# Nanobody variants against a LysR substrate-binding domain

The target is a LysR substrate-binding domain-containing protein from Burkholderiales.

Target sequence: MKDIAKRGKDPLAGPLKLGVIYTIAPYLLPALVRQVITKSPQMPLVLQENFTVKLLEMLRTGEIDCAILAEPFPDTGLALAPLYDEPFFAAVPSSHALAQQASVTAEQLKSETMLLLGNGHCFRDHVLEVCPEFARFSSDAEGIRKSFEGSSLETIKHMVAAGMGITLVPRLSVPKEALEPKKRGAEESFVKYLPVLDTRSDGSSLPPPTRRVVLAWRRSFTRYEAIAALRNAIYSCELPGVGRLS

Starting nanobody binder, numbered sequentially along its chain: EVQLLESGGGEVQPGGSLRLSCAASGFTLSYYWMSWYRQAPGKQREWVSTIYSDGYTDYAESVKGRFTISRDNAKNTLYLQMSSLRAEDTAVYYCARSNGGRRLGGDNKDLVWGQGTLVTVKP

In silico complex, binder last:
């Protein structure tokens, strides 16, 4: 009785159930958890990693309170707060001819073996949107490309290091030292990370493609101060190479 | 109030150099992606270069090795050092603030533009 009454007066008191997609969680959660422990110790996070499709279902059923997702994903009528925009990088074997370049285009990747995350990851669909040549939307697409379907982005990065193919990764998954050209240690890596560039049909340059990372919750969720505290904790994280949205 | 003010444009001979500046006010430049774009007469505005919030830089293939983007965070100013200029570099150059690059599934409403500065490379 006393504990219930105290929690009723503190809108942050009590656990917050947070789902995060697999391509964000390893690169955001360690910093986010540190910020929440420091700033809002009365609101412990109950964490789950999953696929986009599964997290959307868990939001609908109330198994989680909120989720960190990347757009685009199916329209679900959720409340959304934008967090940041995140570019894509290509991960190539260091021995690959493309590793000699400073950047790559989707056209340059079309003849390559693409390692893709399995179905259920929206990131798979986002990669195919960036590099549509890997999509099976034409009548002849079935036999042109090899793909390796893994369940973990880190496993796919190890497969790239072994020379099995090329993948696209989100910027926050790129090791900090991999983008520092002054260090000799960067040349010892078996994987080279390259920006992905795009052009219009007339050849004019476009900025690199990005995904938008959002916080999502049911519109009926009433602990809006908890949502605000979580969003502010995310903005306190050091997130290199992304475009902040607030 | 968010504003971007370009300067440093002018006429130059082929092979010459210019340095463009973009003074930012109303926001902290280093929190955002800052970019240069250009638009030649009769052509679409095209991306030239971006400096990311962490200082990493990207360039369009047509300018790589000739142009250098940089910033001075203490002065809240973006720069574009242009060298080995060619007739095809003639354009109005714009600086832009972006929260991200080209967003999948969306538009680029978040871009804030400067007024532009003209660069003319004489034939």
């Amino acid at each position: 009785m006393k504990d219930i009454a105290k929690r009723g007066k503190d809108p942050l008191a009590g656990p917050l159930k947070l789902g995060v997609i697999y391509t964000i969680a390893p690169y955001l959660l360690p910093a986010l958890v540190r910020q929440v422990i420091t700033k809002s110790p009365q609101m412990p996070l109950v964490l789950q990693e999953n696929f986009t499709v599964k997290l959307l279902e868990m939001l609908r059923t109330g198994e989680i309170d909120c989720a960190i997702l990347a757009e685009p994903f199916p329209d679900t009528g959720l409340a959304l707060a934008p967090l940041y925009d995140e570019p894509f990088f290509a991960a190539v074997p260091s021995s690959h001819a493309l590793a000699q370049q400073a950047s790559v285009t989707a056209e340059q990747l079309k003849s390559e073996t693409m390692l893709l995350l399995g179905n259920g990851h929206c990131f798979r669909d986002h990669v195919l949107e960036v590099c549509p040549e890997f999509a099976r939307f034409s009548s002849d697409a079935e036999g042109i490309r090899k793909s390796f379907e893994g369940s973990s982005l880190e496993t796919i990065k190890h497969m790239v290091a072994a020379g099995m193919g090329i993948t696209l990764v989100p910027r926050l998954s790129v090791p900090k030292e991999a983008l520092e050209p002054k260090k000799r240690g960067a040349e010892e890596s078996f994987v080279k990370y390259l920006p992905v560039l795009d052009t219009r049909s007339d050849g004019s340059s476009l900025p690199p493609p990005t995904r938008r990372v959002v916080l999502a919750w049911r519109r009926s969720f009433t602990r809006y101060e908890a949502i605000a505290a979580l969003r502010n904790a995310i903005y306190s994280c050091e997130l290199p190479g992304v475009g902040r949205l607030s | 109030e968010v504003q971007l003010l370009e300067s440093g444009g002018g006429e130059v001979q082929p092979g010459g150099s210019l340095r463009l500046s973009c003074a930012a006010s109303g926001f902290t430049l280093s929190y955002y992606w800052m970019s240069w774009y250009r638009q030649a007469p009769g052509k679409q505005r095209e991306w030239v270069s971006t400096i990311y919030s962490d200082g990493y830089t990207d360039y369009a293939e047509s300018v790589k090795g000739r142009f250098t983007i940089s910033r001075d965070n203490a002065k809240n100013t973006l720069y574009l050092q242009m060298s080995s200029l060619r007739a095809e570099d003639t354009a109005v150059y714009y600086c832009a603030r972006s929260n991200g690059g080209r967003r999948l599934g969306g538009d680029n409403k978040d871009l804030v533009w400067g007024q532009g500065t003209l660069v003319t490379v004489k034939p």

All structures and binding effects described here are computed, not measured.

## 1. Y56L/N99T

What happens when binder Tyr56 in CDR2 becomes leucine and Asn99 in CDR3 becomes threonine?

Prediction: The pair is expected to enhance affinity, and this variant becomes the parent for further substitutions. Tyr56 lies against target Phe89 and Pro195, whereas Leu56 only grazes target Arg171 and Leu179. Thr99 likewise touches target Leu245 more lightly than Asn99 does. These lighter contacts do not explain the gain.

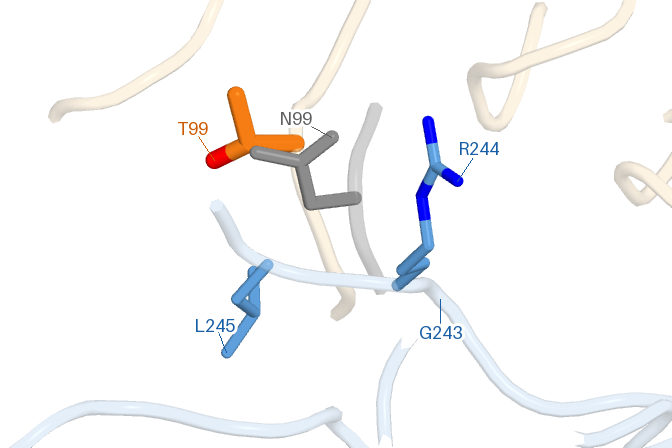
N99T beside target Gly243, Arg244 and Leu245, with the old side chain gray, the new one orange and target residues blue. In every panel, a dashed line is a polar contact in that particular model; the text follows the consensus of the predictions, so the two can differ.

## 2. D54G/D58Y

How does the binder fare with glycine and tyrosine replacing two CDR2 aspartates?

Prediction: It comes out far behind in the prediction, so the parent stays. In the parent, Asp54 rests against target Pro240 and hydrogen bonds to the backbone of target Gly241, while Asp58 meets target Pro195. The variant cannot be placed reliably, so its contacts are unknown.

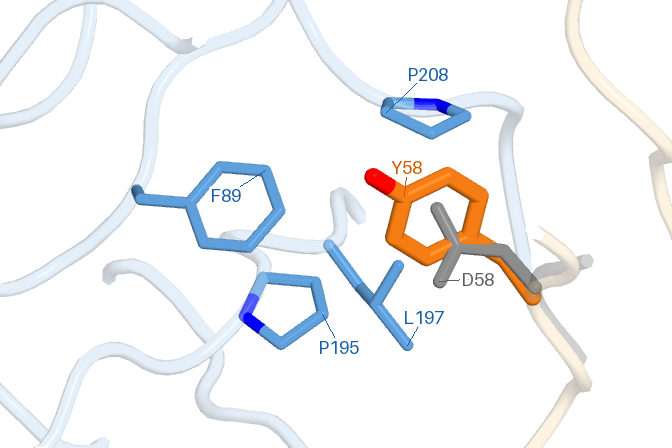
D58Y with target Phe89, Pro195, Leu197 and Pro208.

## 3. L56I/G101T

What do β-branched side chains do at binder positions 56 in CDR2 and 101 in CDR3?

Prediction: Predicted affinity decreases sharply, and neither substitution is kept. Ile56 settles against target Leu179, but Thr101 loses the backbone hydrogen bond that Gly101 makes to target Asp85. New CDR1 contacts do not compensate. Glycine's small size and flexibility may let CDR3 approach this target strand.

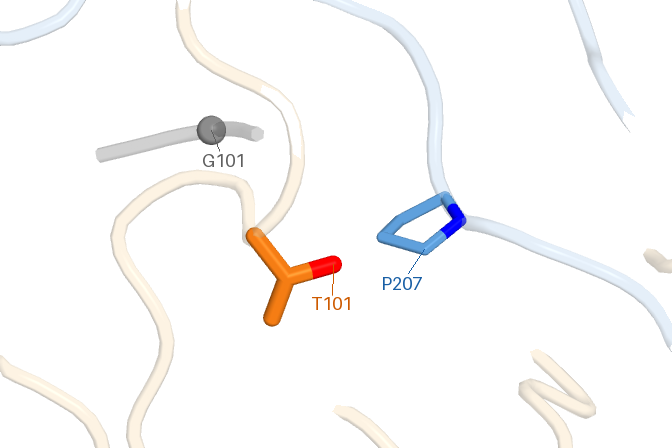
G101T near target Pro207, with the parent superimposed on the variant's pose.

## 4. D54S/G101L

What follows from serine at binder position 54 and leucine at 101?

Prediction: The pair is predicted to destabilize the complex greatly and is dropped. No dependable binding geometry emerges. Serine may be too short to reach target Gly241 as Asp54 does, and leucine may hinder the backbone's approach to target Asp85.

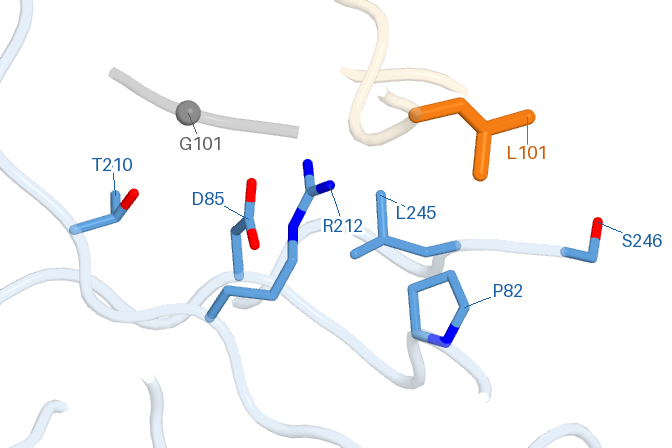
G101L overlaid on the parent's pose, near target Asp85, Thr210, Arg212 and Leu245.

## 5. D54E/R103Y

Suppose binder Asp54 lengthens to glutamate while Arg103 in CDR3 becomes tyrosine. What changes?

Prediction: The modelled interaction gets much weaker, and the parent stands. Tyrosine removes a positive charge that sits close to target Arg212, and glutamate preserves the acid beside target Pro240 and Gly241. Both seem chemically reasonable, yet the variant's placement is uncertain. Charge alone may not be enough at position 54.

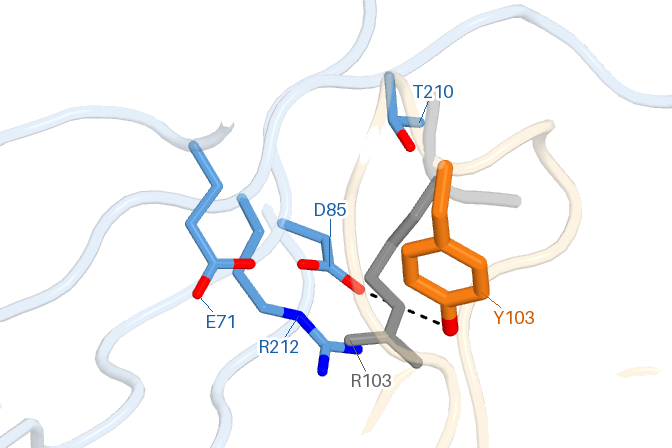
R103Y with target Glu71, Asp85, Thr210 and Arg212.

## 6. D54N/R103E

What if binder position 54 keeps its size but loses its charge, while 103 reverses charge?

Prediction: This is expected to reduce affinity severely and is set aside. Glu103 could in principle attract target Arg212, but there is no trustworthy model to show it. Asparagine may be a poor stand-in for Asp54 at the backbone of target Gly241, though either substitution could be responsible.

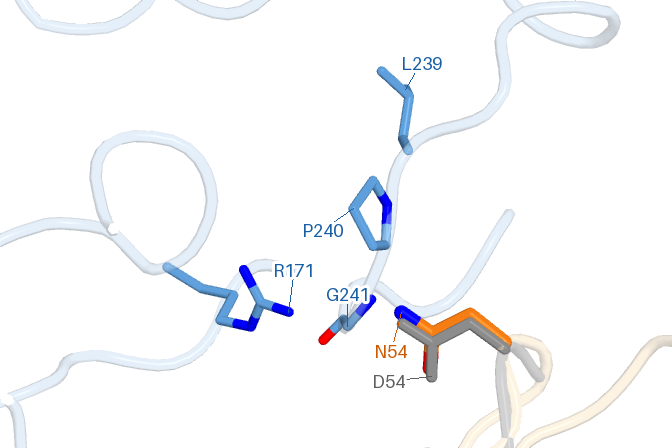
D54N overlaid on the parent's pose, beside target Arg171, Leu239, Pro240 and Gly241.

## 7. Y52F/L104F

How does phenylalanine serve at binder positions 52 in CDR2 and 104 in CDR3?

Prediction: The variant falls far behind in the prediction and is not kept. In the parent, Tyr52 brushes target Pro208, while Leu104 nestles among target Phe88, His126 and Glu129 and pairs its backbone with target Thr210. A rigid ring may fit that site poorly, but the variant's geometry is too uncertain to tell.

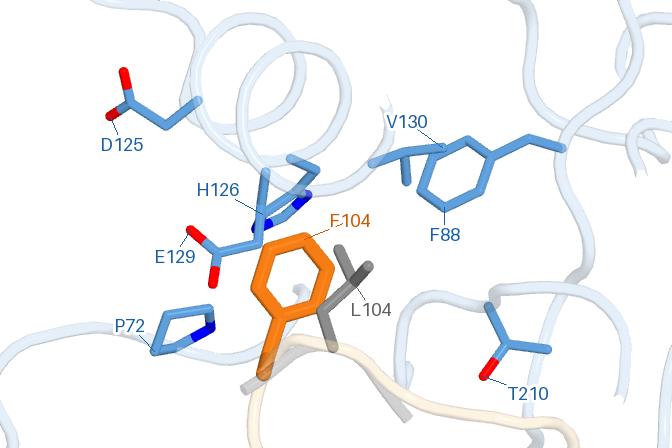
L104F among target Phe88, His126, Glu129, Val130 and Thr210.

## 8. G101K/R102N

What is the effect of moving CDR3's positive charge from 102 to 101, leaving asparagine behind?

Prediction: Predicted affinity decreases steeply, so the parent remains. Arg102 lies along the target loop at Leu206, Pro207 and Pro209 and forms a salt bridge with target Asp198. The shorter, neutral Asn102 retains only target Pro207. Lys101 finds no lasting partner, and the backbone hydrogen bonds from binder Gly101 to target Asp85 and binder Leu104 to target Thr210 disappear.

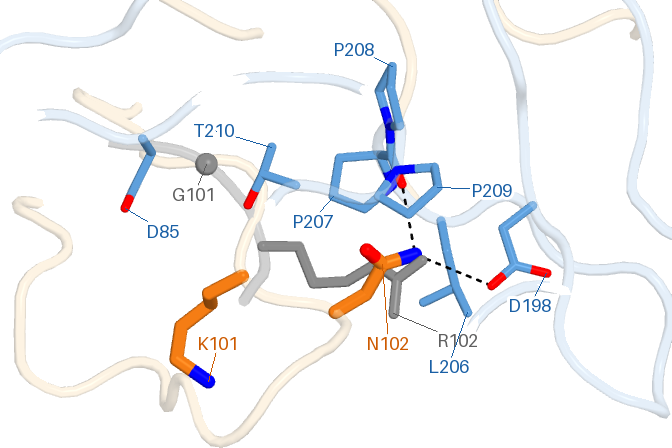
G101K/R102N with target Asp85, Asp198 and Leu206 through Thr210.

## 9. T99L/R102Y

How do leucine at 99 and tyrosine at 102 suit CDR3?

Prediction: They are predicted to destabilize the complex substantially and are discarded. Leu99 makes fuller contact with target Leu245 than threonine does. Tyr102 keeps target Pro209 and a backbone hydrogen bond to target Thr210, but gives up arginine's salt bridge and its other loop contacts, which may outweigh the added packing.

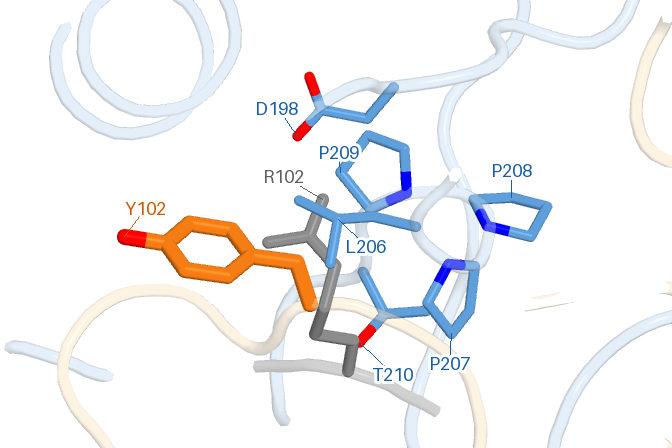
R102Y with target Asp198 and Leu206 through Thr210.

## 10. T99R/G100H

What happens when two small CDR3 residues become arginine and histidine?

Prediction: The modelled interaction gets far weaker, leaving the parent in place. Arg99 and His100 turn glancing contacts with target Leu245 and Asp85, respectively, into closer ones, and binder Gly105 gains a backbone hydrogen bond to target Glu129. These contacts do not account for the loss.

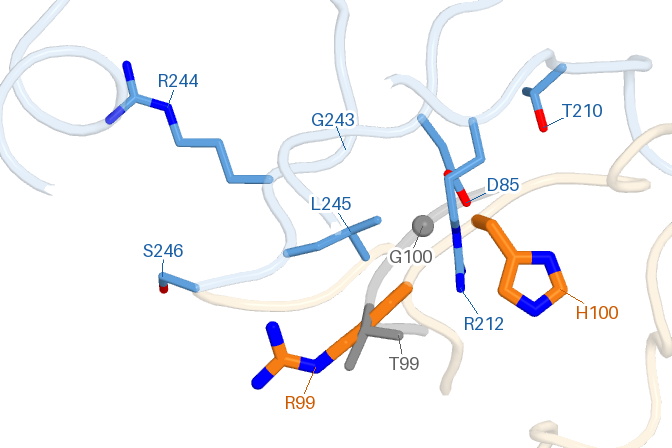
T99R/G100H near target Asp85, Arg212 and Leu245.

## 11. G101N/L104F

What does CDR3 do with asparagine at 101 and phenylalanine at 104?

Prediction: The pair is expected to reduce affinity and is not carried forward. Asn101 keeps the backbone hydrogen bond to target Asp85 and adds one to target Thr210. Phe104, however, leaves leucine's site for target Val130, Leu168, Val196 and Pro209, losing its own backbone bond to target Thr210. This rearrangement may cost more than the new contacts return.

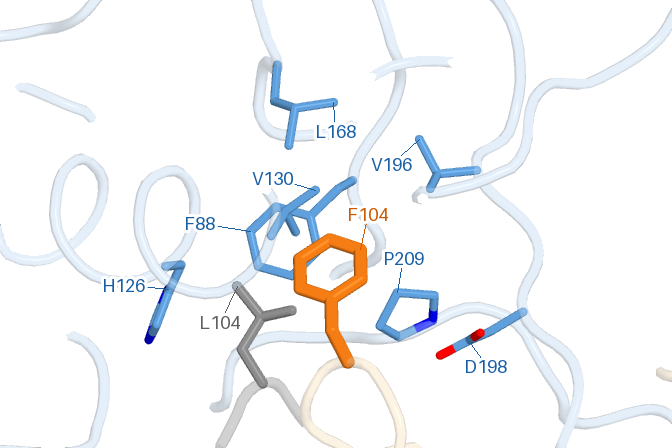
L104F near target Val130, Leu168, Val196 and Pro209, with the parent superimposed on the variant's pose.

## 12. D54V/L56W

How does CDR2 respond to valine at 54 and tryptophan at 56?

Prediction: A large decrease in affinity is predicted, and the parent is retained. Valine's side chain cannot reproduce Asp54's hydrogen bond to target Gly241, and tryptophan adds bulk where Leu56 skims target Arg171 and Leu179. Either could matter, as no well-defined complex results.

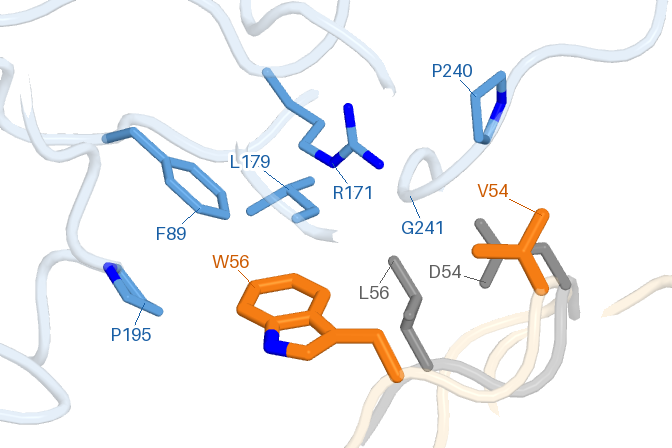
D54V/L56W with target Phe89, Arg171, Leu179, Pro240 and Gly241.

## 13. D58L/L111N

What comes of leucine at 58 in CDR2 together with asparagine at 111 in CDR3?

Prediction: The pair is predicted to stabilize the complex and gives the new parent. Leu58 keeps aspartate's contact with target Pro195 and also reaches target Pro208. These nonpolar rings plausibly suit leucine better than a carboxylate. Position 111 has no persistent target contact before or after, though it could act indirectly. Elsewhere, binder Tyr31 and Tyr32 gain packing against target Arg244, while binder Arg102 loses its salt bridge and its packing against target Pro207 and Pro209.

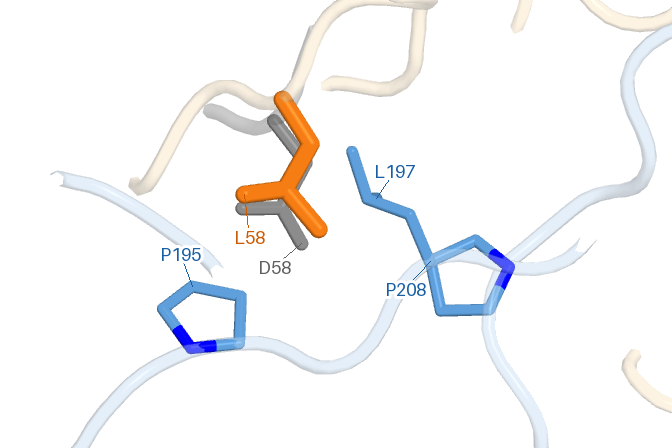
D58L with target Pro195, Leu197 and Pro208.

## 14. W33I/L56Y

What if Trp33 in CDR1 shrinks to isoleucine and position 56 in CDR2 returns to tyrosine?

Prediction: The modelled interaction gets stronger, and this variant takes over as parent. Ile33 keeps target Pro87, Val242 and Gly243, but gives up tryptophan's hydrogen bonds to the target backbone and its contacts with target Asp85, Glu86 and Thr210. Tyr56 spans target Phe89 and Leu179, where the parent's leucine reaches only Phe89. Binder Tyr52 also gains target Gly241, perhaps because the smaller residue at 33 lets CDR2 settle closer. The credit cannot be divided between the substitutions.

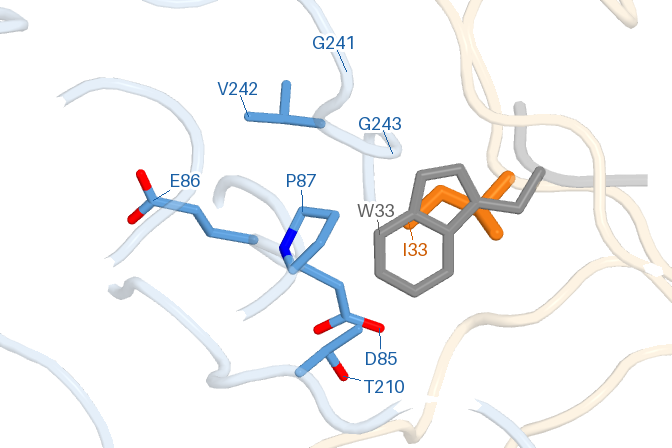
W33I with target Asp85 through Pro87, Thr210 and Gly241 through Gly243.

## 15. Y32H/R102L

How do histidine at 32 in CDR1 and leucine at 102 in CDR3 compare with the parent's residues?

Prediction: Predicted affinity is essentially unchanged, so the parent stays. His32 remains against target Arg244, and the hydrogen bond shifts from the backbone of target Ser246 to that of Arg244. Arg102 is only loosely engaged in this parent, which may make it easier to replace. Leu102 tucks among target residues including Phe88, His126 and Val130, while binder Thr99 loses contact with target Leu245.

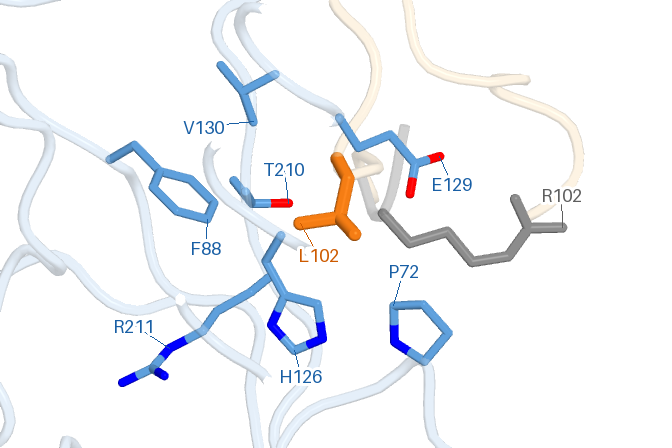
R102L among target Pro72, Phe88, His126, Glu129 and Val130, with the parent superimposed on the variant's pose.

## 16. Y32R/S53I

What results from arginine at 32 in CDR1 and isoleucine at 53 in CDR2?

Prediction: The variant comes out about level in the prediction and is not adopted. Tyr32's hydrogen bond to target Ser246 and Ser53's to target Gly241 and Val242 give way to faint contacts. The binder shifts, and new hydrogen bonds from its Thr99 to target Asp85 and its Arg102 backbone to target Pro208 may compensate.

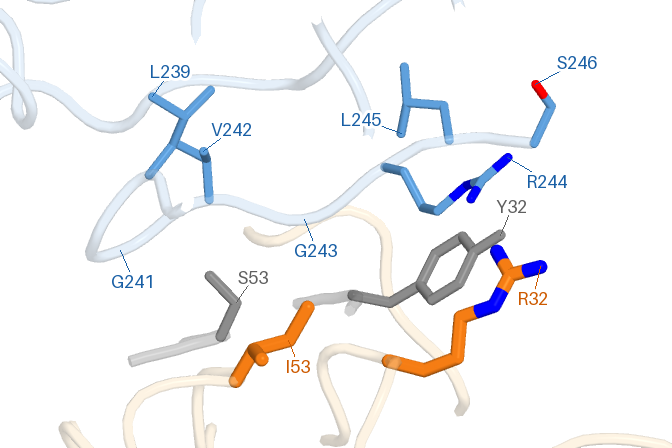
Y32R/S53I beside target Leu239 and Gly241 through Ser246.

## 17. Y31R/S53T

What do arginine at 31 in CDR1 and threonine at 53 in CDR2 bring?

Prediction: Affinity is expected to stay about the same, and the parent is kept. Arg31 brings a like charge near target Arg244 but preserves tyrosine's packing and backbone hydrogen bond there, which may explain the tolerance. Thr53 keeps serine's bond to target Val242 but not Gly241. As the binder shifts, its Gly100 loses a backbone bond to target Asp85 and its Arg102 gains one to target Pro208.

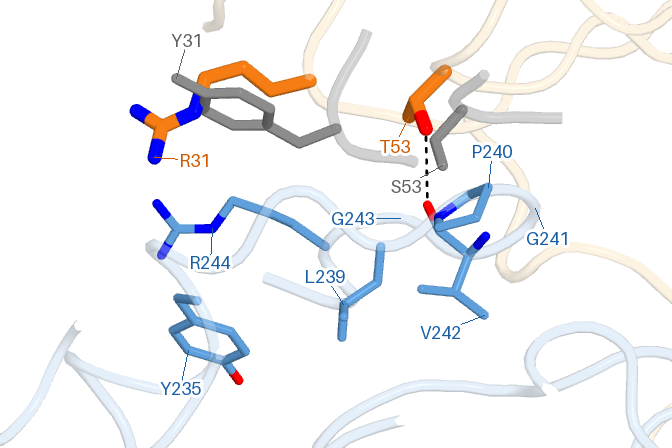
Y31R/S53T with target Tyr235 and Leu239 through Arg244.

## What the predictions favor

The best design overall is variant 14, which carries W33I/D58L/N99T/L111N relative to the start. It comes out far ahead of the start in the prediction, with a confidently modelled interface.

Final sequence: EVQLLESGGGEVQPGGSLRLSCAASGFTLSYYIMSWYRQAPGKQREWVSTIYSDGYTLYAESVKGRFTISRDNAKNTLYLQMSSLRAEDTAVYYCARSTGGRRLGGDNKDNVWGQGTLVTVKP

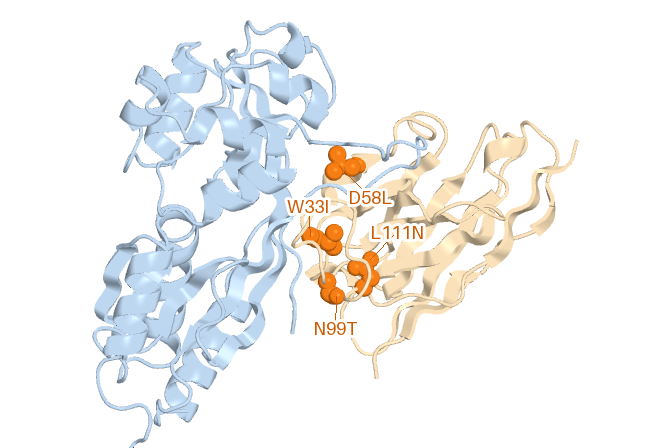
The whole final complex, with the target pale blue, the binder pale orange and side chains that differ from the start as orange spheres.

The predictions favor nonpolar and aromatic side chains over the target's proline-rich surface. Binder Ile33 covers target Pro87 and Val242, binder Tyr52 and Tyr56 meet target Phe89, and binder Leu58 spans target Pro195 and Pro208. Framework residues Tyr37 and Gln44 through Trp47, never varied here, hold the target segment from Leu197 to Pro208.

Polar contacts complete the site. Binder Asp54, Arg103 and Asp110 form salt bridges with target Arg171, Glu129 and Arg212, respectively. The small CDR3 residues Thr99, Gly100 and Gly101 offer their backbones to target Arg212, Asp85 and Thr210. Binder Tyr31, Tyr32 and Ser53 hydrogen bond to the target backbone between Gly241 and Ser246, though these positions accept other side chains, as does 102 once its arginine is loosely engaged.

The predictions argue against replacing binder Asp54 or Gly101, adding bulk at 99 and 100, or putting phenylalanine at 104. Every variant doing so is predicted to lose affinity, although each pairs two substitutions and none isolates a cause. The favored binder keeps a short acid at 54, a compact stretch at 99 to 101, and aliphatic side chains at 33 and 58.